Q: Which surface of the protein archease does this 63-residue minibinder cover? Here are the sequences.

Target: MIPRHLERPVRYEELDHTADVGIRAYGASLEELFVNAAAGMFSLIADLETVRPRGEVQVQVKGDDLGGLLVNWLQELLFLHETQHLLLCEFEAALDGTSLTGRARGEKIDKHRHELKLAIKAVTYHHLRIDPAKGIAEVIFDI

Starting binder: EDRLRRILRYAYRQYRRRARSPSELLQLLRSAMEYQAEYYPDEYGASRDEILRMIEEVIEEEQ

In silico complex, binder last:
């Protein structure tokens, strides 16, 4: 059977990988893969339809390679979420080699409007995969 | 379970690279633990005093 996600534009999907939780992001470019990976990560944390893009944060990250760059990108966003109590719902990324300038928009967590789902403890290197030719990036999280 | 302590040790290792001072590191760790207590209370039934004690213990252990 042809997978249903090929019939509609899909930005990401959840991975059922052993006892850990992850996402597979899709994109036609590295920037799109990184953006959709961030959206996928936050979709595990909360219902992004309830999150308003009221404020913006900007980040700068570097990596030794694209995989490390992806991990550092997601880990910086998770750091902001944990320490500033932000839910982020819109993302932009500009890559320059293994450096990234990113923007994310969202708002403070509001218990009356937002329901937090999964607590992601860490972004891992476990089964980390970036395949630009296939337009795929896969990341596993520690929960 | 000592899961909260494990989470705090991981956070310490990540945040120490970002903090500009010991005071900022403590502030970041406290904010992260308040996030855990506020939004995931069923997983980590620890009081504010227990959280502050855990932060001090982890900082001492990791130094």
């Amino acid at each position: 059977m042809i997978p249903r996600h090929l019939e509609r534009p899909v930005r990401y999907e959840e991975l059922d990988h052993t006892a850990d939780v992850g996402i597979r992001a899709y994109g036609a470019s590295l920037e799109e893969l990184f953006v959709n990976a961030a959206a996928g990560m936050f979709s595990l944390i909360a219902d992004l339809e309830t999150v308003r893009p009221r404020g913006e944060v900007q980040v700068q990250v570097k990596g030794d390679d694209l995989g490390g760059l992806l991990v550092n990108w997601l880990q910086e966003l998770l750091f902001l979420h944990e320490t500033q109590h932000l839910l982020l719902c819109e993302f932009e990324a500009a890559l320059d080699g293994t450096s990234l300038t990113g923007r994310a928009r969202g708002e403070k967590i509001d218990k009356h409007r937002h329901e937090l789902k999964l607590a992601i403890k860490a972004v891992t290197y476990h089964h980390l995969r970036i395949d630009p030719a296939k337009g795929i990036a896969e990341v596993i999280f520690d929960i | 379970e000592d899961r909260l302590r494990r989470i705090l040790r991981y956070a310490y290792r990540q945040y120490r690279r970002r903090a500009r001072s010991p005071s900022e590191l403590l502030q970041l760790l406290r904010s992260a633990m308040e996030y855990q207590a506020e939004y995931y209370p069923d997983e980590y039934g620890a009081s504010r005093d227990e959280i502050l004690r855990m932060i001090e213990e982890v900082i001492e252990e990791e130094q």

A: It covers a target helix running through Q75, E76, F79, E82 and T83, the neighbouring H85, and a loop and strand stretching from I109 to A122. The binder meets them with two helices and the loop after the second. Every structure and outcome here is computed, and none rests on a binding measurement.

Q: Each round makes swaps in the binder and compares the result with the reference, the best design so far. What does R18L+E38R do to the starting design?

A: It is predicted to be very harmful, and no reliable bound arrangement emerges. In the reference, R18 on the first helix forms a salt bridge with target E76 and leans on F79, while E38 on the second helix pairs with target K111. Leucine cannot form a salt bridge, and arginine would face a like charge. Either could explain the loss, and neither is kept.

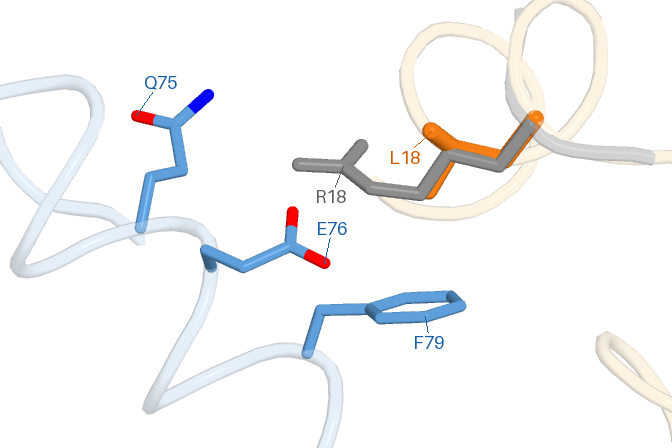
R18L near target Q75, E76 and F79, laid onto the earlier design's pose, with the old side chain gray, the new one orange and the target's residues blue. Only one of the repeated predictions is pictured each time, with dashes for its possible hydrogen bonds; the text goes by what most predictions agree on, which may be fewer bonds.

Q: What about Y40F?

A: It is predicted to be harmless, with no gain, so the reference stands. Y40, in the binder's loop, lies against target L116, L118 and A119 and hydrogen-bonds to the L118 backbone. Phenylalanine gives up that bond but keeps the nonpolar contacts, and binder Y35 now reaches L116. The ring seems to matter more than its hydroxyl.

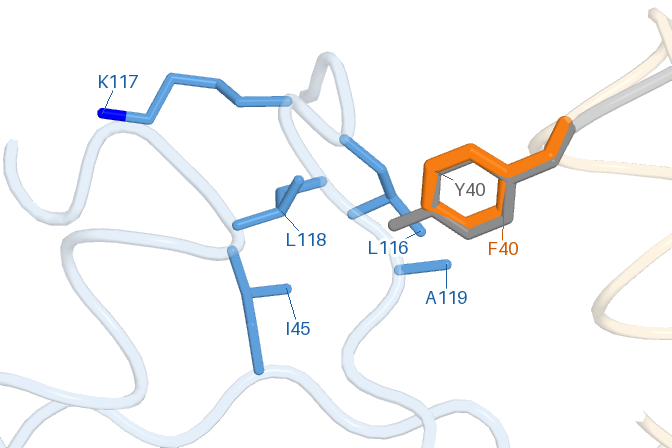
Y40F beside target I45, L116, K117, L118 and A119.

Q: And L28Y+E34N, both on the second helix?

A: Predicted binding is about unchanged, and the pair is set aside. L28 rests on target F79 and T83, whereas tyrosine keeps only F79. E34 just grazes target H85, and asparagine finds no lasting partner. Binder Q14 picks up a contact with target Q75, but these small shifts bring no net benefit.

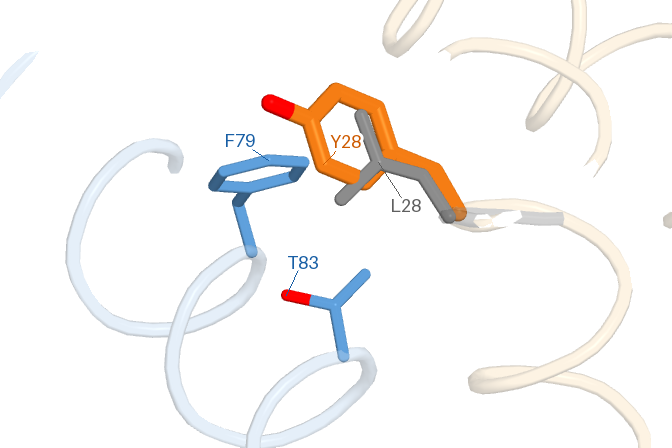
L28Y next to target F79 and T83.

Q: How does Y15H+E43F fare?

A: This is a large predicted loss, with no dependable model of the complex, so both swaps are dropped. Y15, on the first helix, covers target F79 and T83 and hydrogen-bonds to E82. Loop residue E43 only brushes target A119. The shorter, more polar histidine is the likelier culprit, since it replaces a well-connected residue, but the pairing leaves that unproven.

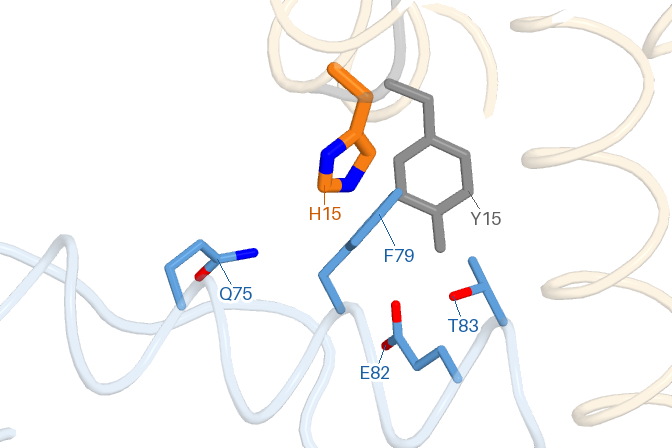
Y15H among target Q75, F79, E82 and T83.

Q: What happens with Y35N+Q36W?

A: The pair is predicted to impair binding severely and is discarded. The binder no longer has a trustworthy placement. Y35, on the second helix, normally nestles among target H81, E82, H85 and I109 and hydrogen-bonds to H81, while its neighbour Q36 has no regular partner. Asparagine is probably too small to fill the tyrosine's space, though the bulky tryptophan could also interfere.

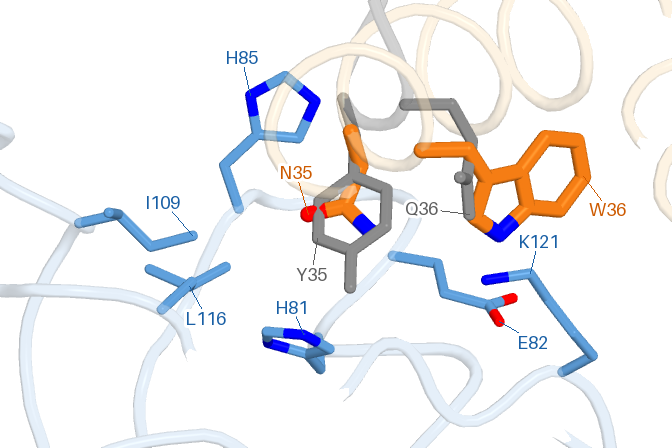
Y35N+Q36W laid onto the earlier design's pose, with target H81, E82, H85, I109, L116 and K121.

Q: What does R18F do by itself?

A: The variant is expected to be a weaker binder, so arginine stays. Phenylalanine lies against target E76 and F79, and binder A32 gains a contact with E82, but the salt bridge to E76 is gone. A nonpolar ring is plausibly a poorer neighbour for that carboxylate than a positive charge.

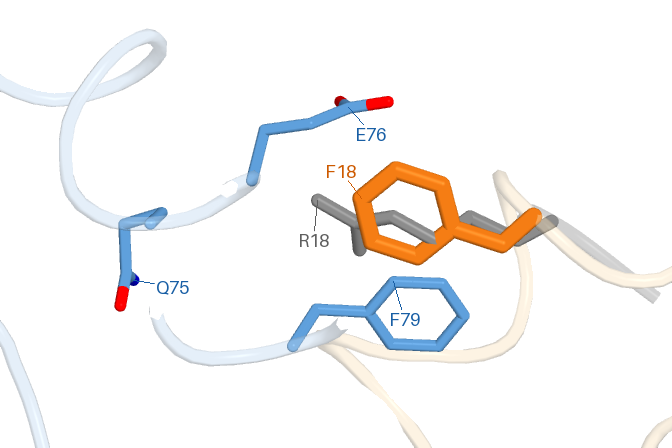
R18F facing target Q75, E76 and F79.

Q: And A32G, on the second helix?

A: It is predicted to be helpful and becomes the new reference. Alanine makes only glancing contact with target E82 and T83, and glycine with E82 alone. The contacts do not explain the gain. Glycine usually costs a helix some stability, but removing the methyl group may ease a close fit here.

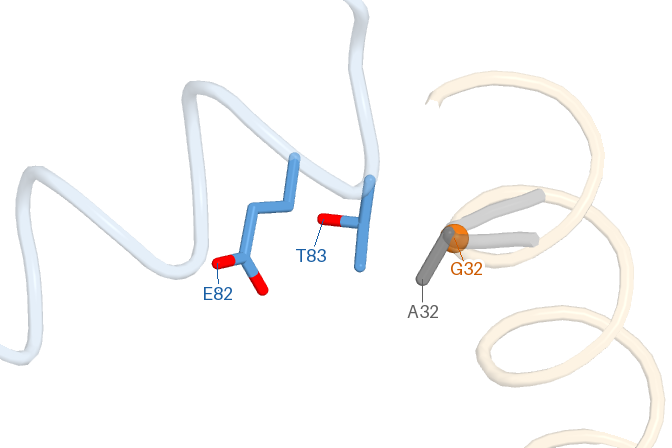
A32G opposite target E82 and T83.

Q: With G32 in place, what comes of D42S+E43D?

A: The predicted effect is neutral, and the swaps are not adopted. Neither loop position holds on to the target before or after, which may be why removing one charge and shortening another side chain matters little. Elsewhere, binder Y10 loses its hydrogen bond to target Q75 without an evident cost.

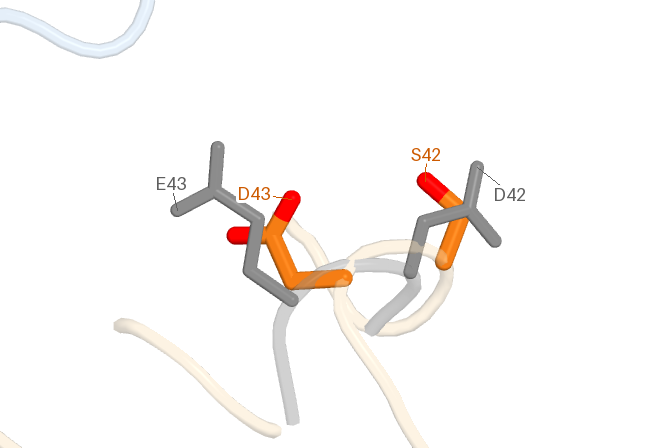
D42S+E43D, with no target residue close enough to be drawn.

Q: What about L28Y alone?

A: It is predicted to be harmless but no better, leaving the reference as it is. As in its earlier appearance, tyrosine touches target F79 but gives up the contact that leucine makes with T83. This spot appears to accept either an aliphatic or an aromatic partner for F79.

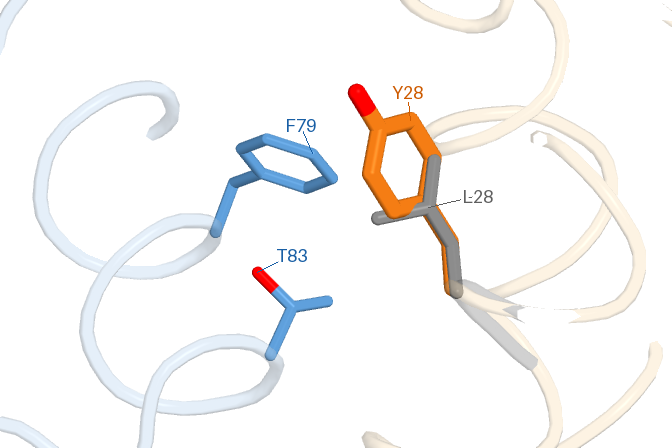
L28Y against target F79 and T83.

Q: How does Y15W compare?

A: It is predicted to diminish binding, so tyrosine remains. Tryptophan still covers target F79 and T83 and also presses against E82, but the hydrogen bond to E82 disappears. Extra ring surface apparently does not make up for a well-placed hydroxyl.

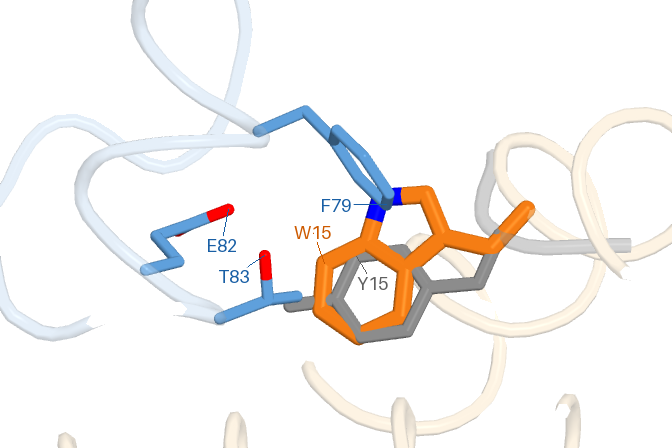
Y15W with target F79, E82 and T83.

Q: What is the outcome of L28Y+Q36Y?

A: This is a large predicted gain, and both swaps join G32 in the reference. Where Q36 had no lasting contact, Y36 lies against target E82 and A119 and hydrogen-bonds to E82 and the I120 backbone, linking the target's helix to its loop. Y28 now touches both F79 and T83, as leucine did. Because L28Y alone is neutral on the same reference, Q36Y probably supplies the gain, though it may depend on having Y28 present.

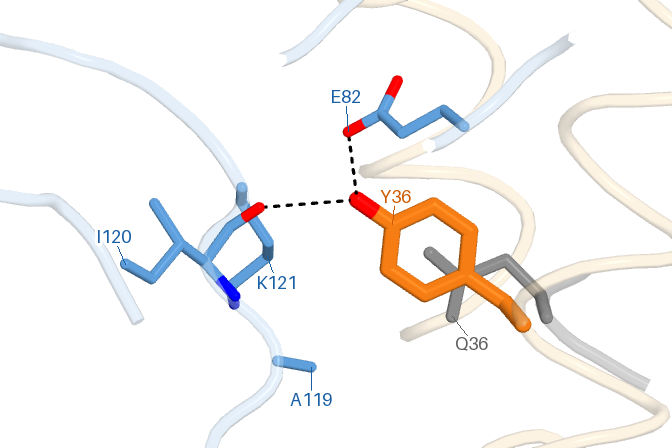
Q36Y among target E82, A119, I120 and K121.

Q: What does Y40F do in this new setting?

A: Again no real change in binding is predicted, and Y40 is retained. The ring still sits against target L116, L118 and A119, the backbone hydrogen bond goes, and binder Y35 adds a contact with L116.

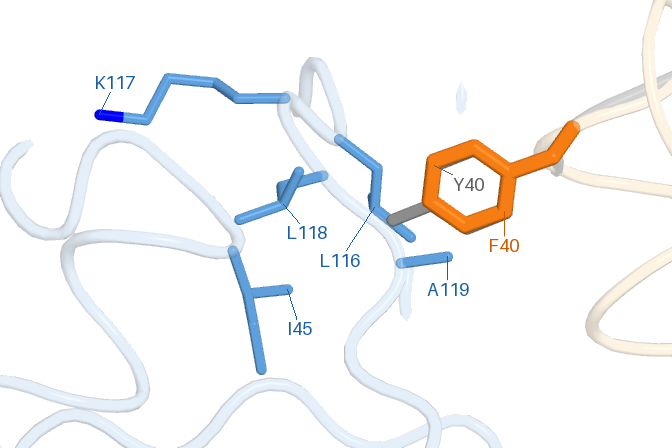
Y40F alongside target I45, L116, K117, L118 and A119.

Q: And A11K+R18F, both on the first helix?

A: Together they are predicted to be harmless, without improving on the reference, so neither is kept. F18 again touches target E76 and F79 but forfeits the salt bridge. Unlike the unengaged alanine, K11 forms a salt bridge with target E82 and a hydrogen bond to the K121 backbone. Binder Y10 and Q14 also reach K121, while Y36 loses its packing against E82 and A119. Lysine may offset the cost of R18F, but the reference has also changed since that swap appeared alone.

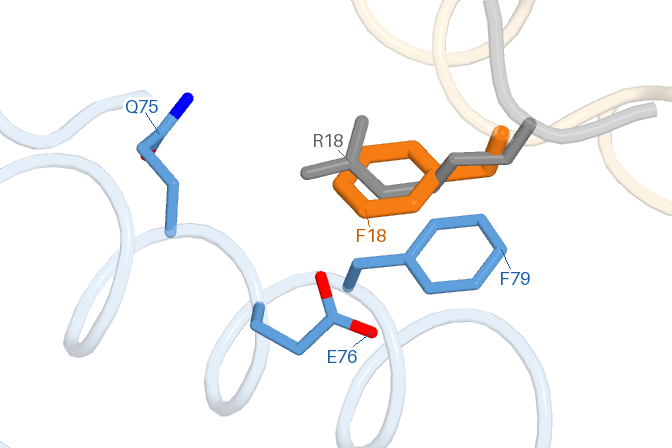
R18F close to target Q75, E76 and F79.

Q: What about Y40Q?

A: It is predicted to be very harmful, leaving no credible bound structure, and is rejected. Glutamine can make hydrogen bonds but has no broad nonpolar face to lay against target L116, L118 and A119. Since phenylalanine is tolerated, the inference is that this loop position depends on hydrophobic ring contact.

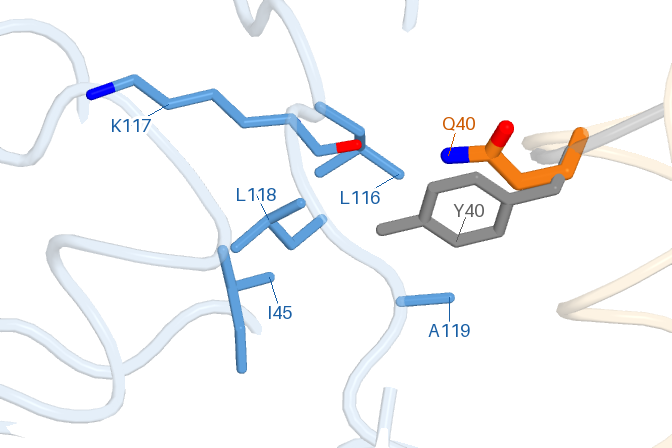
Y40Q laid onto the earlier design's pose, near target I45, L116, K117, L118 and A119.

Q: How does I7F+Y15F turn out?

A: The result is expected to be a weaker binder and is not carried forward. On the first helix, F7 touches target K121 just as isoleucine does. F15 keeps F79 and T83 but cannot hydrogen-bond to E82, and binder Y39 loses contact with target H85. The missing hydroxyl would fit the Y15W result, although I7F may share the blame.

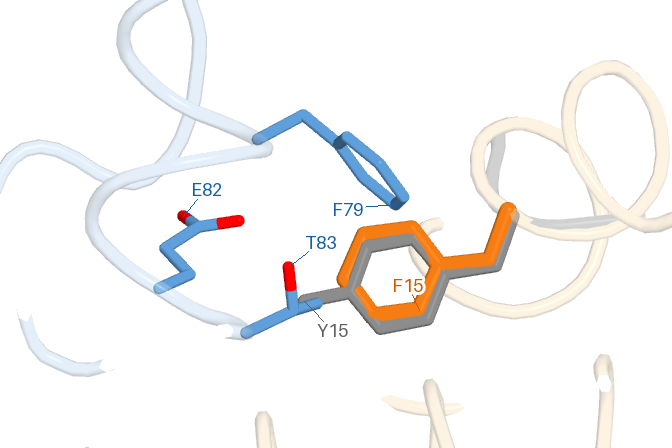
Y15F beside target F79, E82 and T83.

Q: And Y10T+Y35N?

A: The predicted loss is large, no convincing complex forms, and both tyrosines stay. Y10, on the first helix, hydrogen-bonds to target Q75 and rests on A122, which the short threonine may not reach. Y35N again removes the ring from among target H81, E82, H85 and I109. Both variants carrying it fare badly, which casts suspicion on that swap without isolating it.

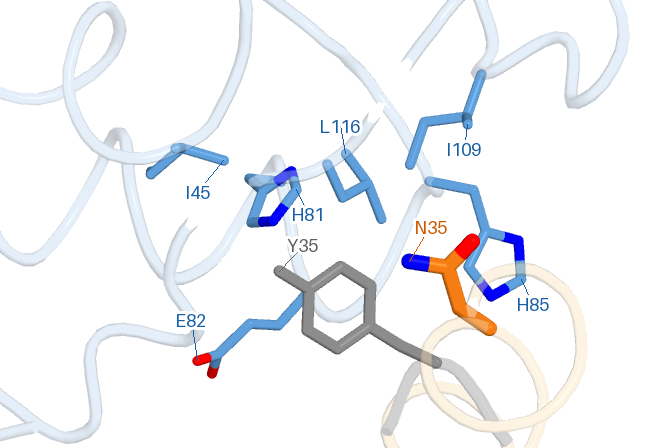
Y35N surrounded by target I45, H81, E82, H85, I109 and L116.

Q: What does I7L do?

A: It is predicted to leave binding much the same, so I7 remains. Leucine lies along target K121 as isoleucine does, and binder Y15 adds some packing against E82. Either branched side chain seems to suit the lysine's hydrocarbon stem.

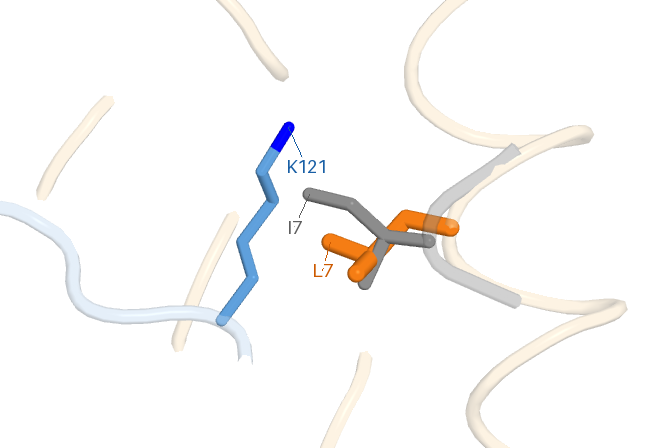
I7L next to target K121.

Q: What about E34L+Y40F?

A: The pair is predicted to be harmless, with no advantage, and the reference holds. Leucine at 34 only skims target H85, as glutamate does, so added hydrophobicity has little to work with. F40 again keeps the nonpolar loop contacts and loses the backbone bond, while binder Y35 reaches target L116.

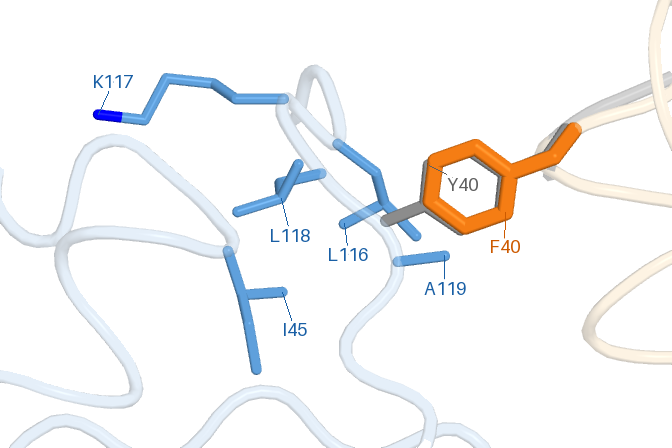
Y40F against target I45, L116, K117, L118 and A119.

Q: And D42S on its own?

A: Its predicted effect is neutral, and it is not adopted. Neither aspartate nor serine engages the target from this loop position, so the charge seems to matter little.

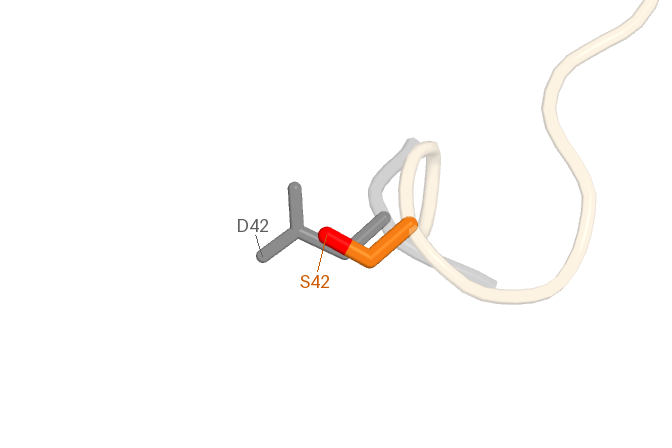
D42S, with no target residue near enough to be drawn.

Q: Which design comes out best overall?

A: The one carrying L28Y+A32G+Q36Y. It is expected to be a much stronger binder than the starting design, and its interface is modelled with confidence.

Its sequence: EDRLRRILRYAYRQYRRRARSPSELLQYLRSGMEYYAEYYPDEYGASRDEILRMIEEVIEEEQ

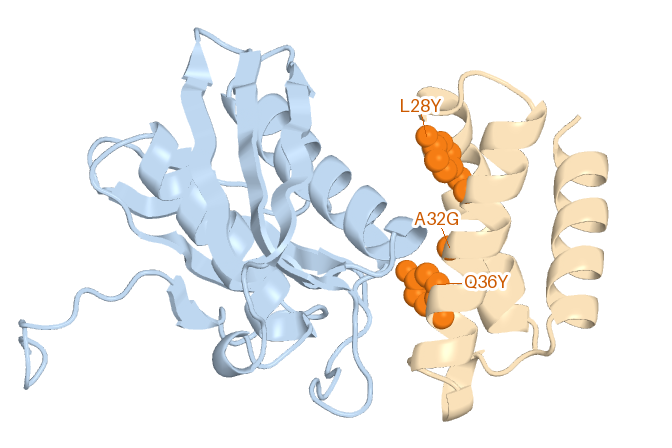
The whole final complex, with the target pale blue, the binder pale orange and the side chains that differ from the start as orange spheres.

Q: So what does this target want from a binder?

A: The predictions favor aromatic rings spread across its helix and loop, several with a hydroxyl that finds a partner. They favor tyrosine at binder position 15, covering target F79 and T83 while bonding to E82, and at 36, bridging E82 and the I120 backbone. Position 40 needs a ring against target L116, L118 and A119, and either tyrosine or phenylalanine serves. Y35, beside target H81 and H85, looks important too, though that evidence comes only from paired swaps.

The predictions also favor glycine over alanine at 32 and arginine at 18, opposite target E76. Binder E38 complements target K111, and Y10, S31 and Y39 complete the modelled interface, but their individual worth is untested. Position 28 takes leucine or tyrosine and position 7 takes isoleucine or leucine, while 34 and 42 tolerate the changes tried.

The things to avoid, on these predictions, are replacing the interface rings with smaller polar side chains, removing the hydroxyl at 15, and giving up a salt bridge with nothing to compensate.